An exposed stretch of β-sheet poses a mixed chemical problem: a partner has to satisfy backbone hydrogen-bonding groups, cover nonpolar side chains and accommodate the charges scattered among them. That is the task at this site on a DUF1330 domain-containing protein from Pseudomonas. All structures here are models, and the effects on binding are computed estimates, untested by experiment.

The target sequence: MHLIEIFLPLNTNDGTPQPVELFRRVREQLAEQFGGVTAFTRNPAKGISLLEGNERSEDDIIVYEVMVEAVDRLWWQSYKRDLEERFHQEKILIRAAAVKIIS

The starting design, an 88-residue minibinder: MEELEKEIEKLMKKPVKNLDEAFDVAREIADAIAKNPEVKTAKLTAFVSDIPPSQTRVDDDEDGENVRILSKQVAPGLRILVSIWLRQ

The two are predicted to dock like this:
């Protein structure tokens, strides 16, 4: 089993709040793709972006967590690009951790 | 770049009690990164997590060799993640 963590900013780089519907759609898409998986929203993470031209921003980050049996790299690479477009981000971080399910 | 990574690892050892203090450490790390001309962009995240660090290579492969990732549990349930993209 793998825990996928998806790091999504609350605002665009110019400080405009992301529409709430973007976050709802992400939860919906993950539920459709993986079925039965629980998306975990933890306390908001705190993030810093160091951009080109000595620009720097701080934002709150929502971390979505999804449990998957296997990591389909092609699917996640495509989804990452979709998220980057929708959230107006040059880079969106998606990470996977191997986890043991206690049964 | 090796010297920056050593500085970051040292900063990650500072004692922190909560998320705000972890984020203060992340700000110190950001200051150190900003001084390094090899760095194109960086992202730093302080967050609550008990999950051990792992990295899959789900990032864009064109930047894979120019990426440096450092992750550490800085206190029980608190993690700092640093991702650095280097200039070509």

The binder's first strand pairs with the backbone of target Lys46, Ile48 and Leu50, and its second helix lies over the same segment. Its other strands and loops reach toward target Phe7 and the stretch from Lys91 to Ala96. Each candidate is made from the running best, initially this starting design, and compared with it.

Methionine in place of Arg27 in the second helix, with asparagine in place of Asp63 in a loop, is strongly disfavored by the calculation. Arg27 rests on target Ile48 and forms a salt bridge with Glu58, despite the nearby positive Arg56, while binder Asp63 pairs with target Lys91. Neutral replacements cannot keep those charge pairs, a plausible cost, but the candidate has no reliable bound model and neither edit can be singled out.

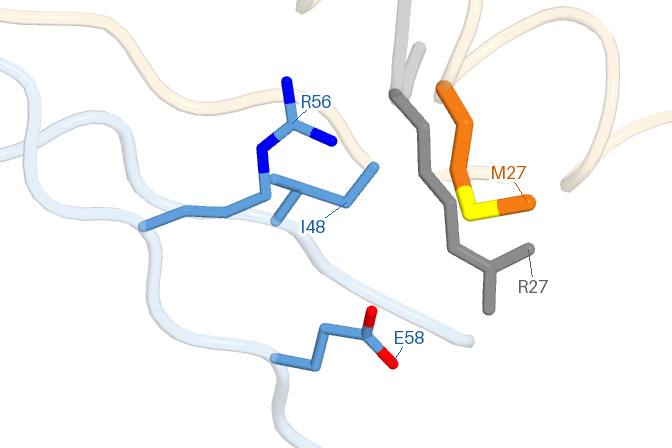
Methionine in place of Arg27 near target Ile48, Arg56 and Glu58, with the old side chain gray, the new one orange and target residues blue. The close-ups each come from a single predicted structure, whose polar contacts are dashed; some don't hold up in repeat predictions, and the text doesn't count them.

Serine in place of Asp31, a turn further along the helix, leaves predicted binding about the same. The salt bridge to target Arg56 becomes a hydrogen bond, which suggests that a neutral polar partner serves this arginine about as well as a charged one.

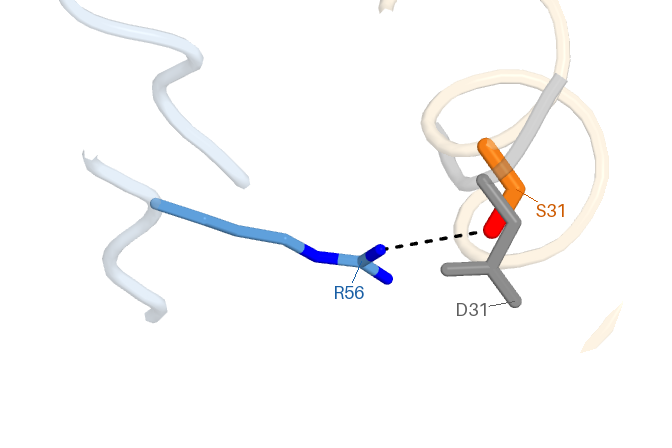
Serine in place of Asp31, beside target Arg56.

With glutamine in place of Thr41 on the first strand, the calculation shows no clear preference. Threonine lies against target Leu51, whereas the longer amide only grazes Leu50, Leu51, Glu90 and Lys91. The threonine's packing seems to contribute little.

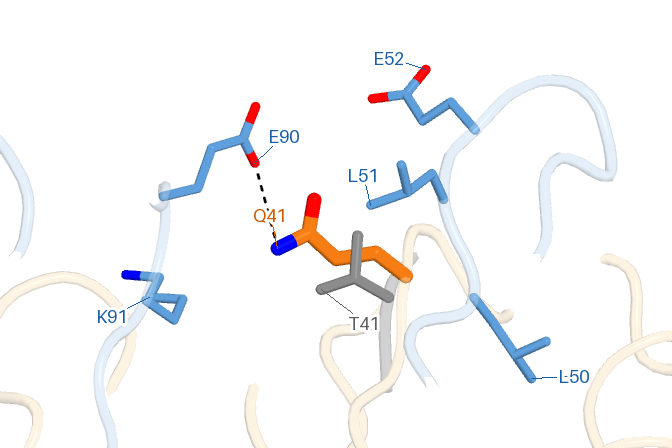
Glutamine in place of Thr41, with target Leu50, Leu51, Glu90 and Lys91.

A candidate with tyrosine in place of Phe23 and asparagine in place of Arg27, both in the second helix, is expected to be a weaker binder. The tyrosine stays on target Lys46 and Ile48 and hydrogen-bonds to Glu58, but no longer covers Gly47. The asparagine keeps target Ile48 and hydrogen-bonds to Arg56, giving up the Glu58 salt bridge. The new hydrogen bonds may not repay the lost packing and charge pairing, though either edit could be responsible.

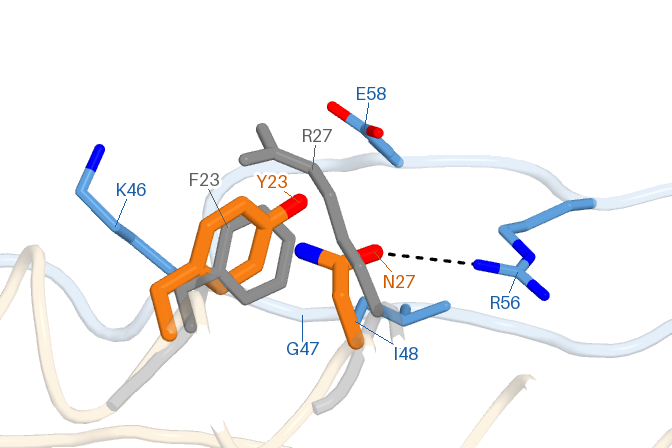
Tyrosine in place of Phe23 and asparagine in place of Arg27, with target Lys46, Gly47, Ile48, Arg56 and Glu58.

Valine in place of Leu19 in the second helix and isoleucine in place of Leu44 on the first strand make little computed difference. The shorter valine leaves target Lys46 and just brushes Pro44. Isoleucine preserves the backbone bond to target Ile48 and the packing against Ile48 and Leu50, so a similarly sized aliphatic residue appears acceptable there.

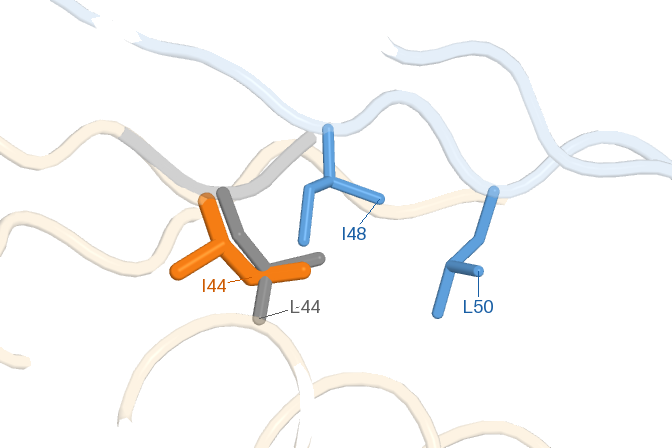
Isoleucine in place of Leu44, beside target Ile48 and Leu50.

Proline in place of Gln55 in a loop, together with tyrosine in place of Trp85 on the fourth strand, is neither favored nor disfavored. Gln55 scarcely reaches target Ala96, and proline finds no lasting partner. The smaller ring at 85 keeps target Lys91 but loses Leu93, apparently a dispensable contact in this combination.

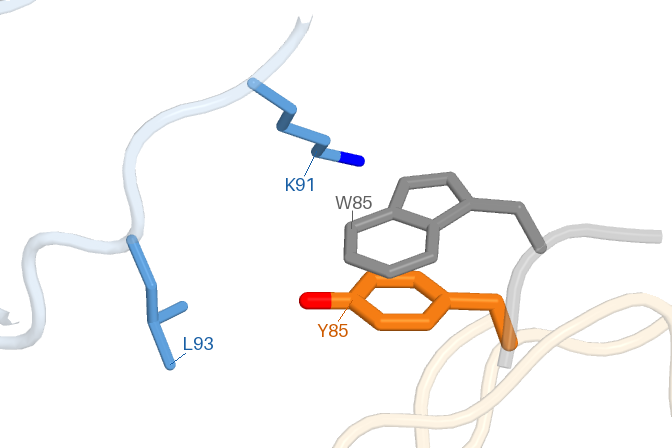
Tyrosine in place of Trp85, beside target Lys91 and Leu93.

On the first strand, asparagine in place of Thr41 and tyrosine in place of Thr45 give a candidate expected to bind about as well as the running best. Asparagine trades the packing on target Leu51 for glancing contacts. Tyrosine retains target Phe7 and extends to Ile61 and Leu93. Its wider reach brings no net benefit, although the edits could be offsetting each other.

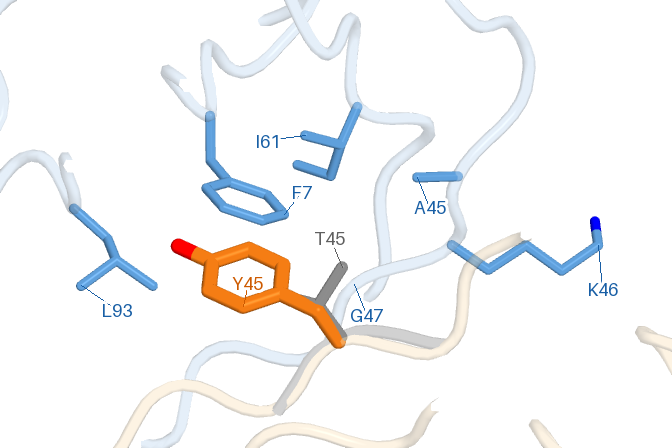
Tyrosine in place of Thr45, with target residues including Phe7, Ile61 and Leu93.

Tyrosine in place of Leu44 on the first strand, with asparagine in place of Asp59 in a loop, is expected to make a much weaker binder. Leu44 fits against target Ile48 and Leu50 in the middle of the strand pairing, and binder Asp59 lies against target Lys80. No dependable bound arrangement emerges for the candidate. A bulky phenol may crowd the paired strands, but the loop edit could also contribute.

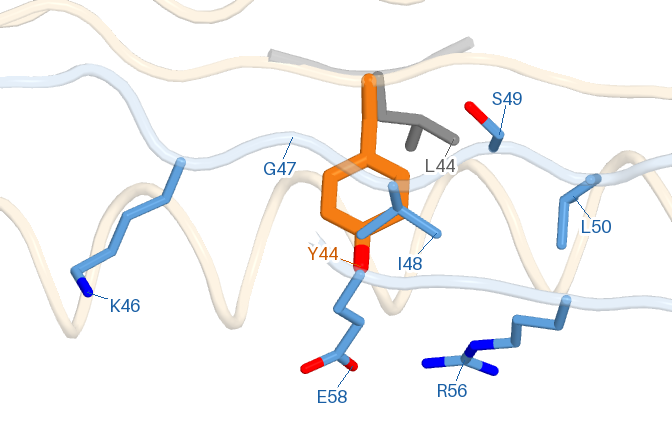
Tyrosine in place of Leu44, overlaid on the earlier design's pose near target Ile48, Leu50, Arg56 and Glu58.

Tyrosine in place of Gln55 leaves the prediction essentially unchanged. Like proline, it gives up the faint touch on target Ala96 without finding a steady contact, so this side chain seems peripheral. A salt bridge appears elsewhere, between binder Glu65 and target Lys91, but the starting design remains the running best.

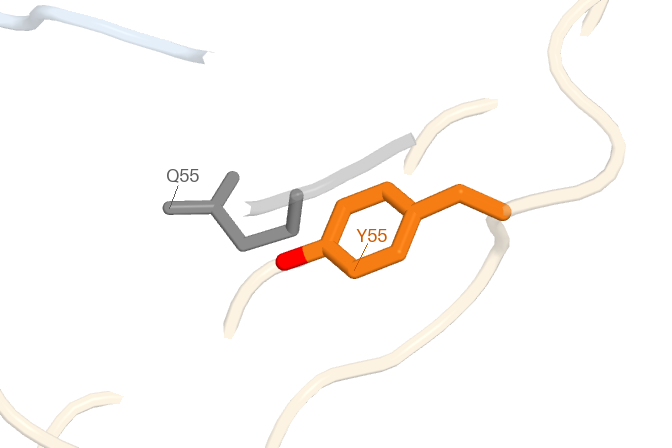
Tyrosine in place of Gln55, with the old binder overlaid on the new pose and no target residue near enough to draw.

Valine in place of Thr45 is favored by the calculation and becomes the running best. Both residues sit on the first strand against target Phe7, and both are β-branched, but valine has a methyl where threonine has a hydroxyl. A compact, fully nonpolar group probably suits the aromatic ring, consistent with the lack of gain from the candidate carrying the larger tyrosine. Binder Arg27 also gains packing against target Glu58, and binder Lys43 a hydrogen bond to the backbone of target Lys91.

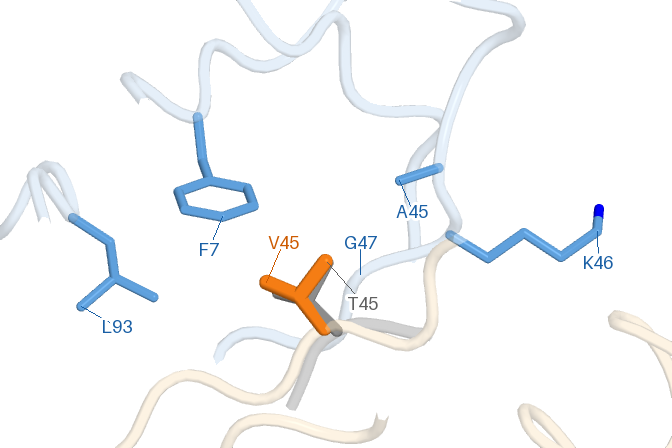
Valine in place of Thr45, with target Phe7, Ala45, Lys46, Gly47 and Leu93.

With Val45 carried forward, isoleucine in place of Asp59 has no clear effect on predicted binding. In the running best, this loop aspartate only skims target Lys80, Leu93 and Ile94. Isoleucine settles against target Trp76 and Ile94 and makes a backbone hydrogen bond with the latter, while binder Leu81 loses target Phe7. The local chemistry looks attractive, and the contacts do not readily explain the flat result. The edit is not kept.

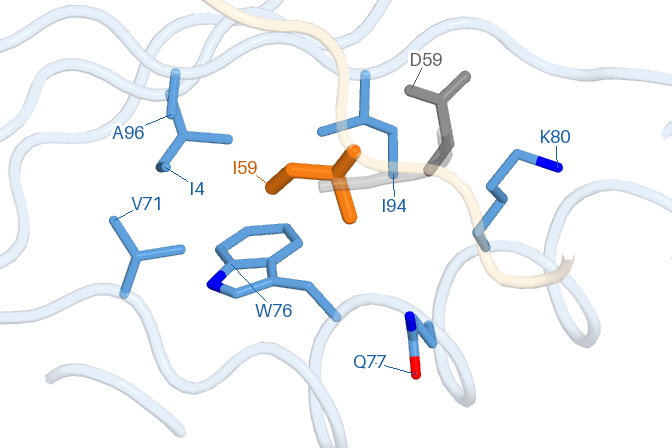
Isoleucine in place of Asp59, with target residues including Trp76, Lys80 and Ile94.

Glutamate in place of Arg57 on the second strand, combined with isoleucine in place of Asp59, also comes out level in the calculation. The backbone at 57 switches its hydrogen bond from target Arg73 to Ala96, and the isoleucine again engages target Trp76 and Ile94, adding Gln77. Binder Asp60 and Asp61 gain salt bridges while binder Lys40 loses its bridge to target Glu52, a rearrangement with no evident advantage.

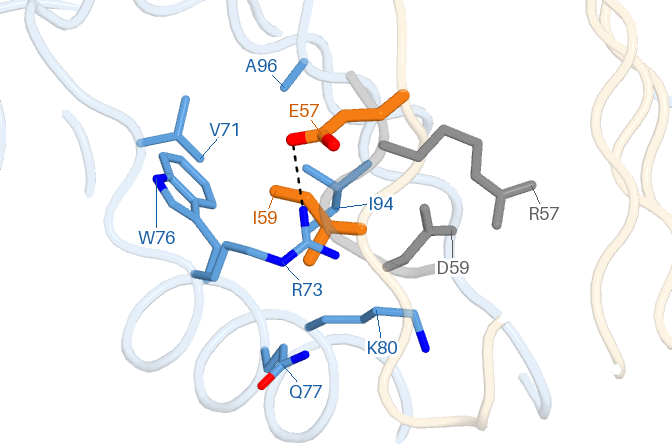
Glutamate in place of Arg57 and isoleucine in place of Asp59, near target Arg73, Trp76, Gln77, Ile94 and Ala96.

Tyrosine in place of Val48 on the first strand, combined with isoleucine in place of Asp59, is expected to give a stronger binder, and both edits enter the running best. Ile59 repeats its packing on target Trp76 and Ile94 and its backbone bond. Val48 only grazes target Arg42, and the tyrosine only grazes Pro44. Since isoleucine alone makes no difference, tyrosine appears to tip the balance in its presence, though such slight contact does not explain how. A new backbone bond between binder Gln55 and target Ala98 hints at an indirect effect.

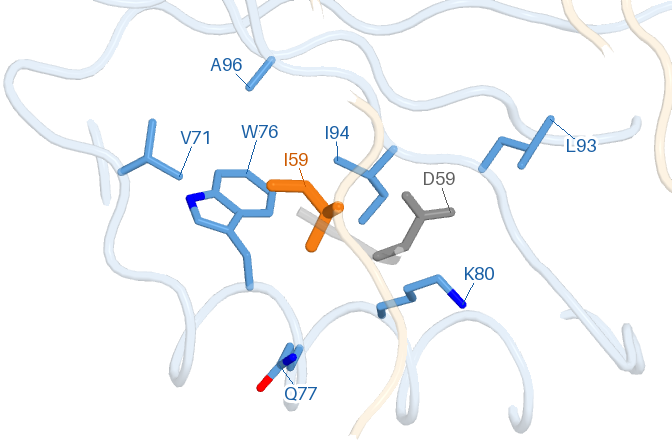
Isoleucine in place of Asp59, among target residues including Trp76, Lys80, Leu93 and Ile94.

Glutamine in place of Ala42 on the first strand, with histidine in place of Asp61 in a loop, is disfavored by the calculation. Glutamine keeps alanine's backbone bond and packing with target Leu50, but binder Ala30, Lys43 and Leu44 lose packing along that target strand. Histidine gives up aspartate's salt bridges to target Lys80 and Lys91 for marginal contacts, although it also removes a negative charge near target Glu84. Crowding at 42, lost charge pairing at 61, or both could account for the result.

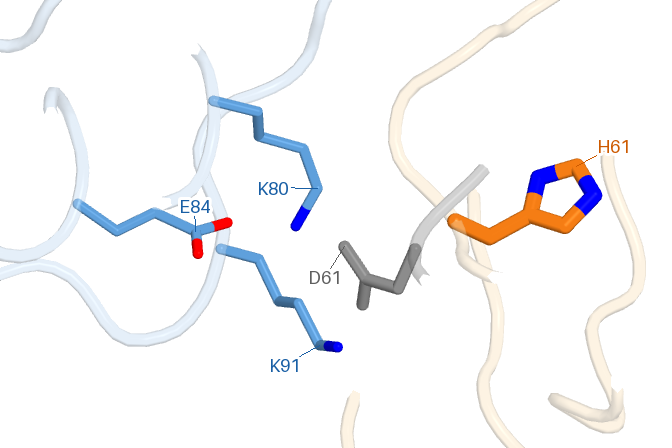
Histidine in place of Asp61, with target Lys80, Glu84 and Lys91.

Leucine in place of Thr41 on the first strand and glutamine in place of Arg79 on the fourth are together favored by the calculation, giving a new running best. Where threonine now makes only passing contacts, leucine lies against target Glu90 and Lys91, perhaps using their aliphatic portions better than the polar residues tried at 41. Gln79 replaces a like-charge encounter with target Arg95 by a hydrogen bond, and binder Ser49 gains one to target Glu5. Both edits make chemical sense, but neither is tested alone.

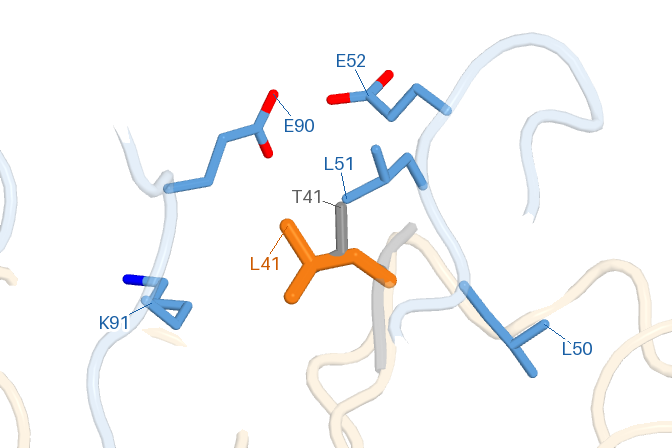
Leucine in place of Thr41, with target Leu50, Leu51, Glu90 and Lys91.

Leucine in place of Ala26 in the second helix yields no appreciable change in expected binding and is not carried forward. Alanine hardly reaches target Ile48, and leucine closes the gap. However, binder Arg27 loses its packing on target Glu58, and binder Glu62 loses target Gln77 and Arg81, which may cancel the benefit.

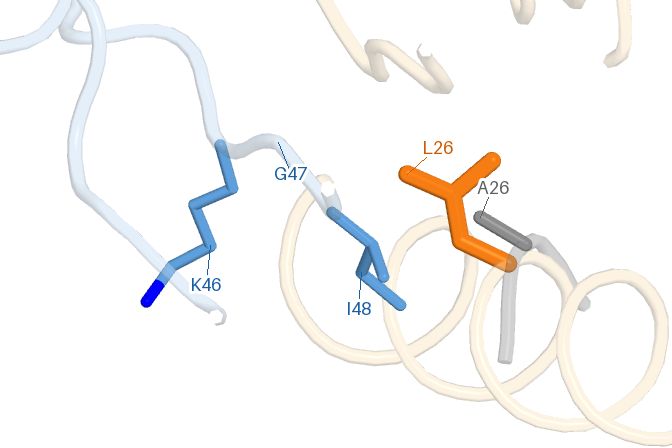
Leucine in place of Ala26, beside target Lys46, Gly47 and Ile48.

The best design overall carries Leu41, Val45, Tyr48, Ile59 and Gln79. Its interface is modeled with confidence, and it is expected to be a much stronger binder than the start.

Its sequence: MEELEKEIEKLMKKPVKNLDEAFDVAREIADAIAKNPEVKLAKLVAFYSDIPPSQTRVIDDEDGENVRILSKQVAPGLQILVSIWLRQ

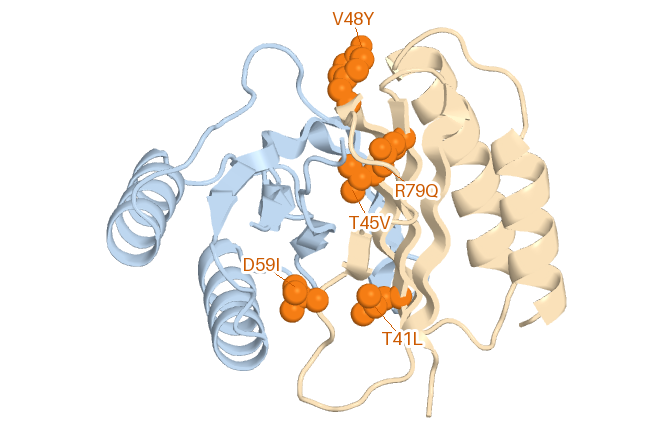
The whole final complex, with the target pale blue, the binder pale orange and the side chains that differ from the start as orange spheres.

The predictions favor a binder that pairs its backbone with the target's strands: positions 42, 44 and 46 with target Leu50, Ile48 and Lys46, and positions 57 and 59 with target Ala96 and Ile94. Nonpolar side chains surround that pairing, with binder Phe23, Ala30, Ile33 and leucine or isoleucine at 44 covering the patch formed by target Ile48 and Leu50. The clearest single preference is a small hydrophobic residue at 45 against target Phe7. Binder Tyr48 with Ile59 is favored as a pair, as is Leu41 with a neutral Gln79 facing target Arg95.

Around the edges, the favored designs keep binder Arg27 opposite target Glu58 and binder Asp61 near the target's basic residues, while position 31 accepts serine and position 55 tolerates very different side chains. The changes to avoid, each seen only alongside another edit, are added bulk at 42 or 44, a hydroxyl on the ring at 23, and loss of charge at 27, 61 or 63. Extra contacts alone, as with isoleucine at 59 or leucine at 26, do not ensure stronger predicted binding.